Researcher: The target is a DUF1330 domain-containing protein.

Target sequence: METVNPTPEQLQKVLANTPKDQPVVMLNLLRFRERADYEDDSADRSGREAYSLYMQEAADCVRAVGAEVIWSGRGVGALIAPPDESWDQVLLVRYPSIDAFLTMIESPEYKGVVKHRTAALKDSRLVANLEGQAS

Starting minibinder: QTLEEELRELDETFRRLDGELKERFAAVSRKYEAAVAAGNAADAAKFGKELDDLRGNFESLPRVYAFFKEQIVEKHQ

This is the structural model for those sequences.
């Protein structure tokens, strides 16, 4: 099942399970469309190009809430996964808190650029993590 | 799916989520009170923190609702 945007149930579940006084690391697993799919057909670019544009334009929003991309990598294969599962890019983004993440996605500036993310992605996972909990 | 249908579904979802938070808050409150009555300082601190986090979740719930409502409205413009 392909997923791009959060649901109310999943966002509330993450908020309910994430302590408010700790940083959160968001794991992004990203699969790009071959061609970006804008609702208004306003642009002709690849999914990867659209996601790069999203990252470029969202950089100020990320910085404004104190967040940082702490790791980025190009996917080369899903070694242990269901057949045909693949991820083109992986990002780890560290937010000072789960409320900082919510503040970012609520901002008018972020809302103005999120269209590029939606247009770019065929599939994705966004997984919230607490640092050092499993070690 | 129409604007009216999506908004109705969102309202139903958030009434359920609010109810779940209220139930969890009541359950943790009872554990907190029992820990205090038993003189269990470690459990009282643990459940006290959980109650503080739940209060934050109640404060966040209308923000989450507004976020999804705006997306539904924008989708239908």
């Amino acid at each position: 099942m392909e997923t791009v945007n959060p649901t109310p149930e999943q966002l509330q579940k993450v908020l309910a399970n994430t302590p408010k006084d700790q940083p959160v690391v968001m794991l992004n697993l990203l699969r790009f469309r071959e061609r970006a799919d804008y609702e208004d057909d306003s642009a002709d670019r690849s999914g990867r190009e659209a996601y790069s544009l999203y990252m470029q334009e969202a950089a100020d929003c990320v910085r404004a809430v104190g967040a940082e991309v702490i790791w980025s990598g190009r996917g080369v294969g899903a070694l242990i996964a269901p057949p045909d599962e693949s991820w083109d890019q992986v990002l780890l983004v560290r937010y000072p808190s789960i409320d900082a993440f919510l503040t970012m996605i609520e901002s008018p500036e972020y809302k103005g650029v999120v269209k590029h993310r939606t247009a770019a992605l065929k599939d994705s996972r966004l997984v919230a993590n607490l640092e050092g909990q499993a070690s | 799916q129409t604007l009216e249908e999506e908004l109705r579904e969102l309202d139903e979802t958030f009434r359920r989520l609010d109810g779940e938070l209220k139930e969890r808050f009541a359950a943790v409150s009872r554990k907190y009170e029992a820990a205090v009555a038993a003189g269990n300082a470690a459990d009282a601190a643990k459940f006290g923190k959980e109650l503080d986090d739940l209060r934050g979740n109640f404060e966040s719930l209308p923000r989450v609702y507004a976020f999804f409502k705006e997306q539904i409205v924008e989708k239908h413009q």

Modeller: All structures and binding effects here are computed rather than measured, and may be mistaken.

Researcher: The first step is R63P. Binder Arg63, in helix 2, packs against target Leu102, hydrogen-bonds to Thr103 and forms a salt bridge with Glu106. True or false: the variant and the starting design bind about equally?

Modeller: False; predicted binding is worse, with no reliable placement on the target. Proline cannot make those polar contacts and probably disrupts the helix too. The starting design remains the current lead.

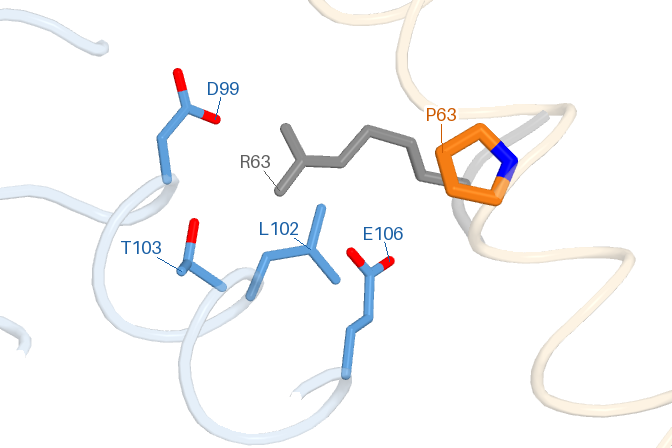
R63P near target Asp99, Leu102, Thr103 and Glu106, with the old side chain gray, the new one orange and target residues blue. Each close-up shows one of several predicted models, with close polar atoms joined by dashes; only those that persist from model to model count as bonds in the text.

Researcher: Binder Arg24, in helix 1, grazes target Ala16 and Asn17. Briefly, R24K and binding?

Modeller: No predicted effect. Lysine keeps the charge and brushes target Ala16, so probably little changes at this edge. Arg24 stays.

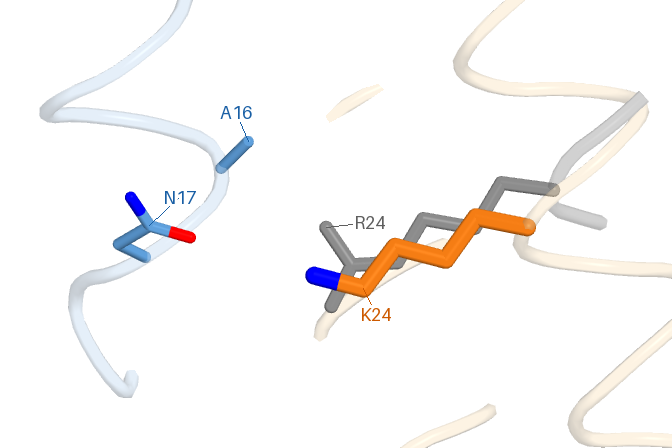
R24K beside target Ala16 and Asn17.

Researcher: Binder Phe68, in helix 2, rests against target Pro6, Thr7, Pro8 and Leu11. Would F68K make the binder better?

Modeller: Probably not; it looks far worse, and no dependable complex emerges. A charged lysine likely suits this largely nonpolar patch poorly, and it is dropped.

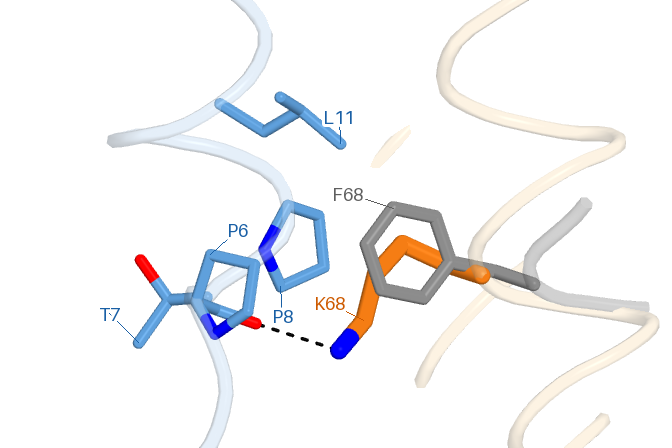
F68K with target Pro6, Thr7, Pro8 and Leu11.

Researcher: F68M offers that same patch a nonpolar side chain. Is it an upgrade?

Modeller: No, a predicted downgrade, again with an uncertain placement. Hydrophobicity alone seems insufficient; the flat ring may fit against the target's prolines better than a flexible chain. Phe68 stays.

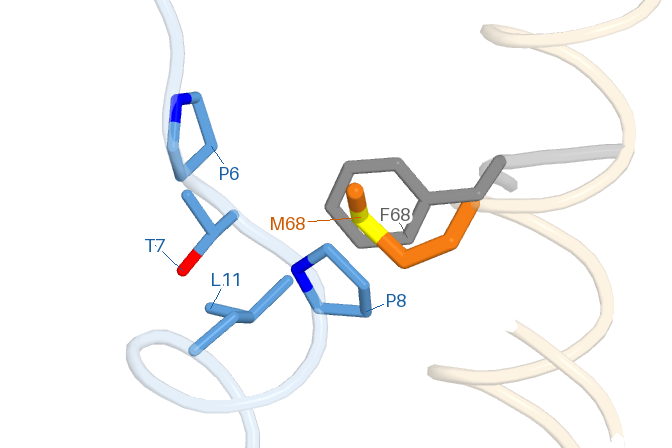
F68M with target Pro6, Thr7, Pro8 and Leu11.

Researcher: Binder Arg16, in helix 1, forms a salt bridge with target Glu9. Any binding penalty from R16V?

Modeller: None predicted, and no bonus either. Valine makes no lasting target contact, suggesting the bridge is dispensable. The current lead is unchanged.

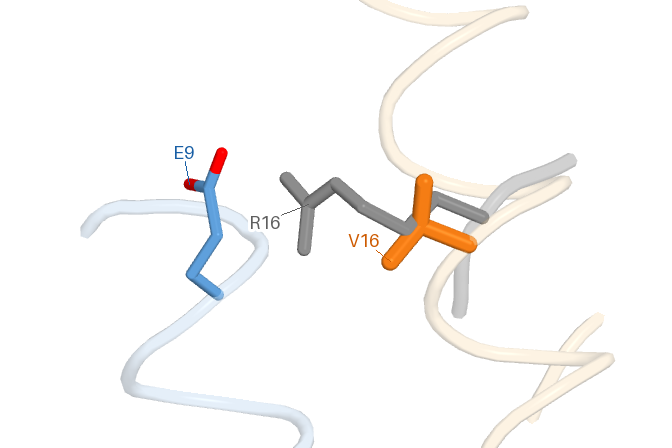
R16V near target Glu9.

Researcher: Binder Val64, in helix 2, touches target Leu11 and Leu102. What happens to binding with V64I?

Modeller: Predicted binding stays put. Isoleucine keeps target Leu11 but trades Leu102 for Leu15, apparently an even exchange. The current lead keeps valine.

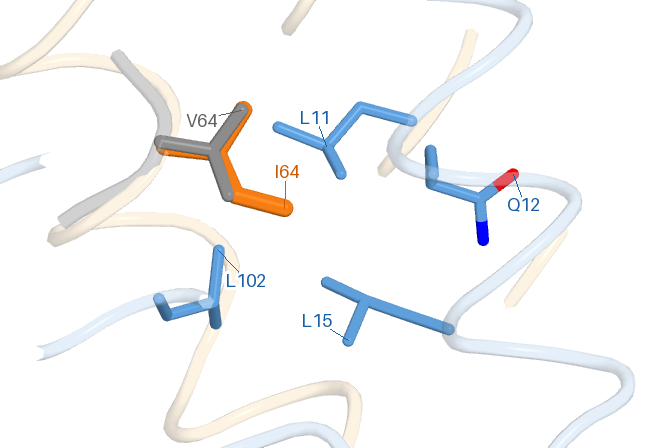
V64I among target Leu11, Gln12, Leu15 and Leu102.

Researcher: Binder Leu21, in helix 1, skims target Gln12. True or false: L21S and the current lead bind about equally?

Modeller: True, in the predictions. Serine's contact is just as marginal, so the leucine probably contributes little. The replacement is not kept.

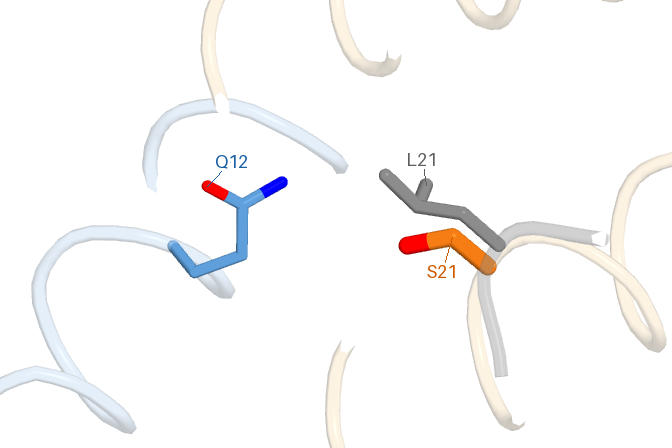
L21S beside target Gln12.

Researcher: Next come T13N, K49Q and V64I together. Binder Thr13, in helix 1, lies against target Glu9. In helix 2, Lys49 pairs with target Asp21, and Val64 meets target Leu11 and Leu102. Briefly, the effect on binding?

Modeller: They are predicted to impair it and are dropped. Losing the Lys49 salt bridge may matter, but with combined replacements and no trustworthy structure, the cause is unresolved.

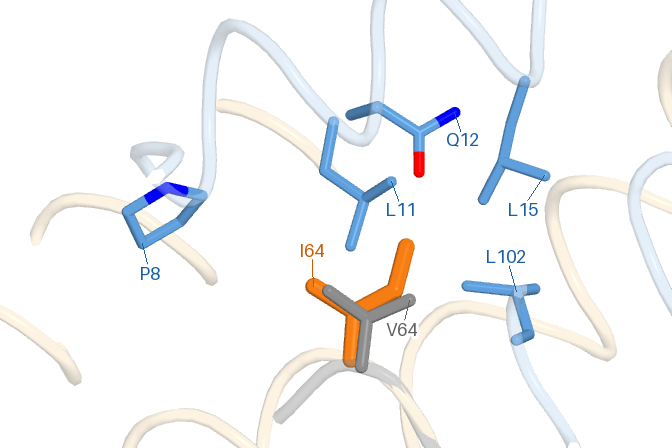
V64I with target Pro8, Leu11, Gln12, Leu15 and Leu102.

Researcher: Would T13S alone, at that contact with target Glu9, make the binder better?

Modeller: Probably not; it looks worse, and its placement is uncertain. The smaller serine may lose packing against target Glu9, though that is tentative. Thr13 stays.

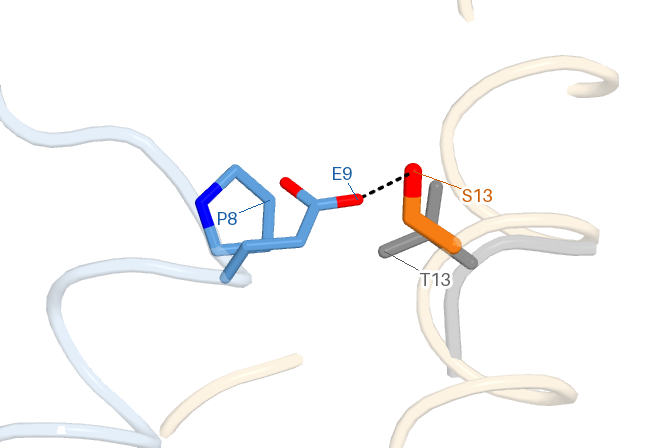
T13S near target Pro8 and Glu9.

Researcher: Now T13N, L17S and N57I. In binder helix 1, Thr13 touches target Glu9 and Leu17 touches target Gln12; in helix 2, Asn57 hydrogen-bonds to target Lys20. Is this an upgrade?

Modeller: No, more of a predicted sidegrade. Asn13 hydrogen-bonds to target Glu9 and Gln12, Ser17 also bonds to Gln12, and Ile57 meets target Leu15 and Ala16. Some packing is added nearby, but binder Arg16 loses its salt bridge and binder Asp53 approaches the like-charged target Asp21. Gains and losses plausibly cancel, and the current lead stands.

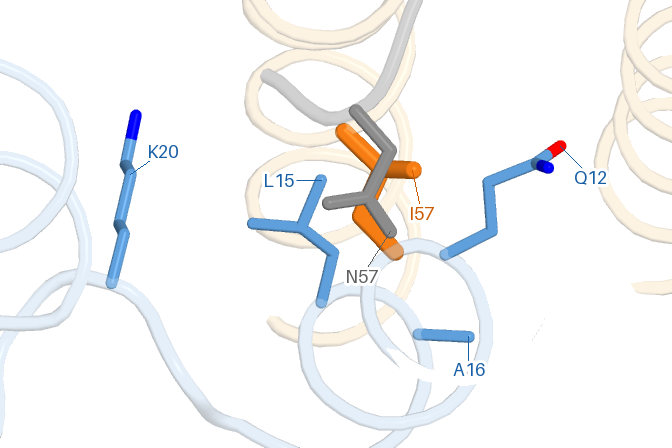
N57I with target Gln12, Leu15, Ala16 and Lys20.

Researcher: Take R16L, L21F and D53N. Binder Arg16 pairs with target Glu9, Leu21 grazes target Gln12, and Asp53, in helix 2, rests on target Lys20. Any binding penalty?

Modeller: Yes, a predicted penalty, so none is kept. No reliable complex shows why. Other replacements at 16 and 21 are tolerated, but that does not single out D53N.

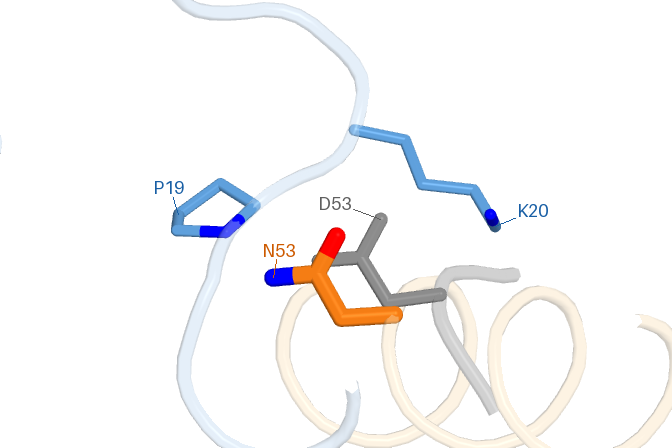
D53N beside target Pro19 and Lys20.

Researcher: Binder Ser60, in helix 2, lightly touches target Leu15, Lys20, Asp99 and Leu102. Suppose S60M goes in: what happens to binding?

Modeller: Predicted binding increases greatly, and this becomes the current lead. Methionine packs against those residues and target Ile98, probably filling a partly hydrophobic hollow that serine leaves open. Binder Asn57 also moves its hydrogen bond from target Lys20 to Gln12 and meets Leu15, while binder Asp53 nears target Asp21.

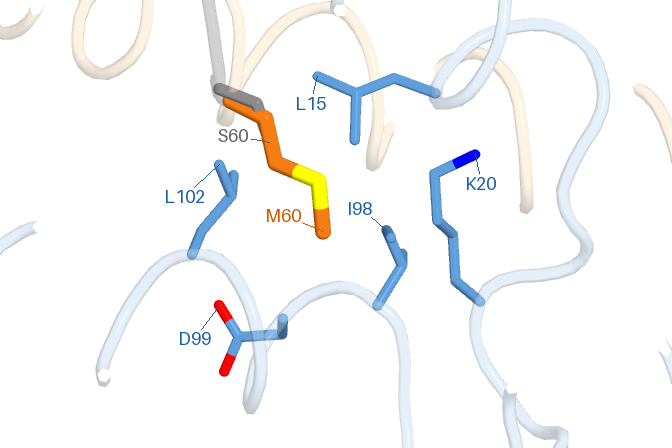
S60M among target Leu15, Lys20, Ile98, Asp99 and Leu102.

Researcher: Next are T13H, R63Y and E70Q. Binder Thr13 now grazes target Pro8 and Glu9. Arg63 forms salt bridges with target Asp99 and Glu106 and contacts Leu102 and Thr103. Binder Glu70, in helix 2, pairs with target Lys111. True or false: binding stays about equal?

Modeller: False; it is predicted to be far worse, with no credible placement. Removing the charges at 63 and 70 is a plausible cause, though no replacement is isolated. All are dropped.

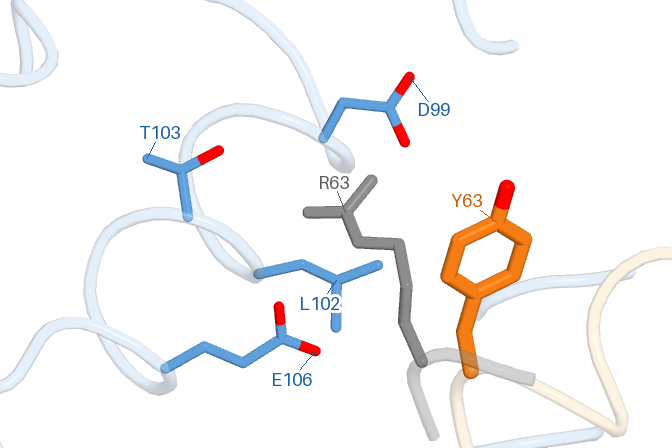
R63Y with target Asp99, Leu102, Thr103 and Glu106.

Researcher: In the current lead, binder Val64 packs only against target Leu11. Briefly, V64I and binding here?

Modeller: It improves predicted binding and is carried forward. Isoleucine reaches target Leu11, Gln12, Leu15 and Leu102. Since it is neutral alongside Ser60, Met60, a helical turn away, probably adjusts the fit so that the extra carbon adds contacts without sacrificing any.

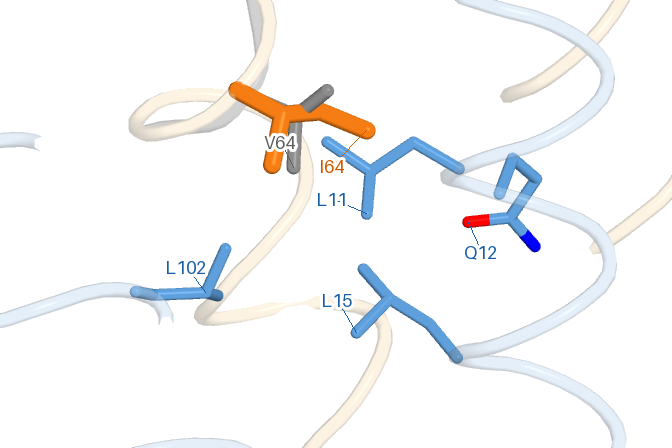
V64I among target Leu11, Gln12, Leu15 and Leu102.

Researcher: Consider Y32H, G56A and V73L. Binder Gly56, in helix 2, brushes target Lys20; binder Tyr32 in helix 1 and Val73 in helix 2 have no consistent target contact. Would these make the binder better?

Modeller: Probably, yes; the prediction improves, and all join the current lead. Ala56 packs against target Lys20, while His32 and Leu73 still lack lasting contacts. Alanine may also steady the helix, but the gain cannot be assigned to it alone.

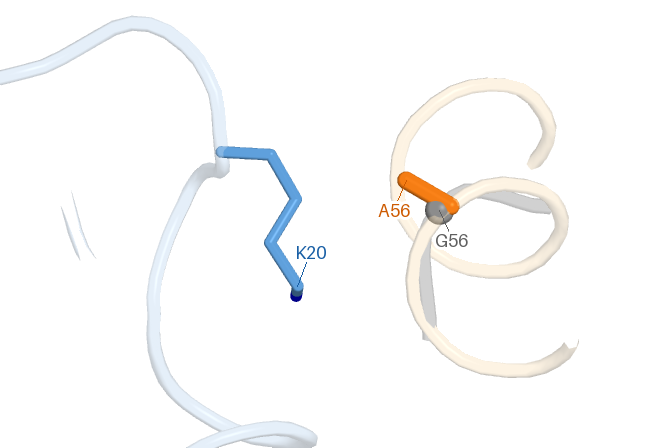
G56A beside target Lys20.

Researcher: Now A56Q, M60W and F68R. Binder Ala56 touches target Lys20, Met60 sits among target Leu15, Ile98 and Leu102, and Phe68 covers the patch around target Pro8. Is this an upgrade?

Modeller: No, a large predicted downgrade, without a dependable complex, so none is kept. Arginine probably mismatches the nonpolar patch as lysine does, and tryptophan or glutamine may crowd their sites, but the effects cannot be separated.

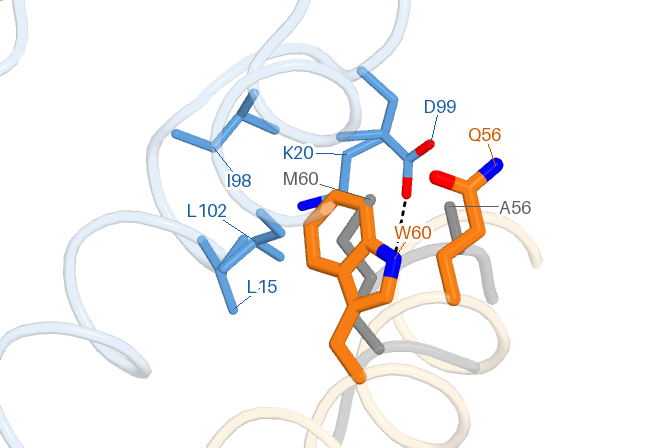
M60W and A56Q with target Leu15, Lys20, Ile98, Asp99 and Leu102.

Researcher: Which design is best overall?

Modeller: The one carrying Y32H, G56A, S60M, V64I and V73L. It is predicted to bind far better than the start, with a confidently modelled interface.

Final sequence: QTLEEELRELDETFRRLDGELKERFAAVSRKHEAAVAAGNAADAAKFGKELDDLRANFEMLPRIYAFFKEQILEKHQ

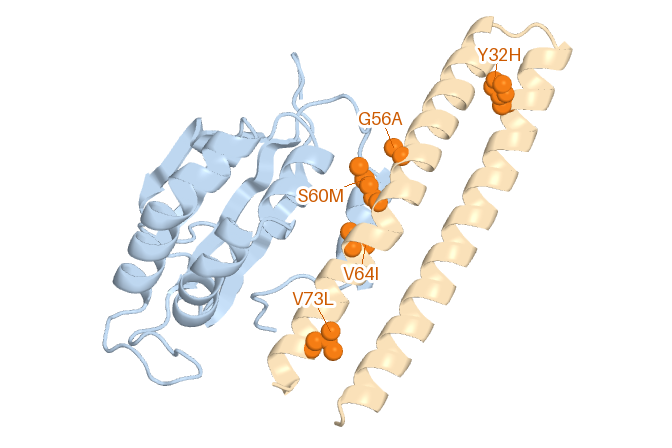
The final complex, with the target pale blue, the binder pale orange and side chains that differ from the start as orange spheres.

Researcher: What does this target want from a binder?

Modeller: The predictions favor a nonpolar stripe along binder helix 2. That means methionine at 60 reaching target Leu15, Ile98 and Leu102; isoleucine at 64 beside it, against target Leu11 and Leu15; and phenylalanine at 68 over target Pro6 and Pro8. Binder Phe67 meets target Ile105, though no step tests it.

Around that stripe, they favor keeping complementary charges: Arg63 facing target Asp99 and Glu106, Glu70 facing target Lys111, and Lys49 facing target Asp21. Support for the last two, and for a small alanine at 56, comes only from combined replacements.

Binder helix 1 tolerates some change at 16, 21 and 24, without gain. The predictions disfavor serine at 13, proline at 63, and losing the ring at 68, especially to a positively charged side chain.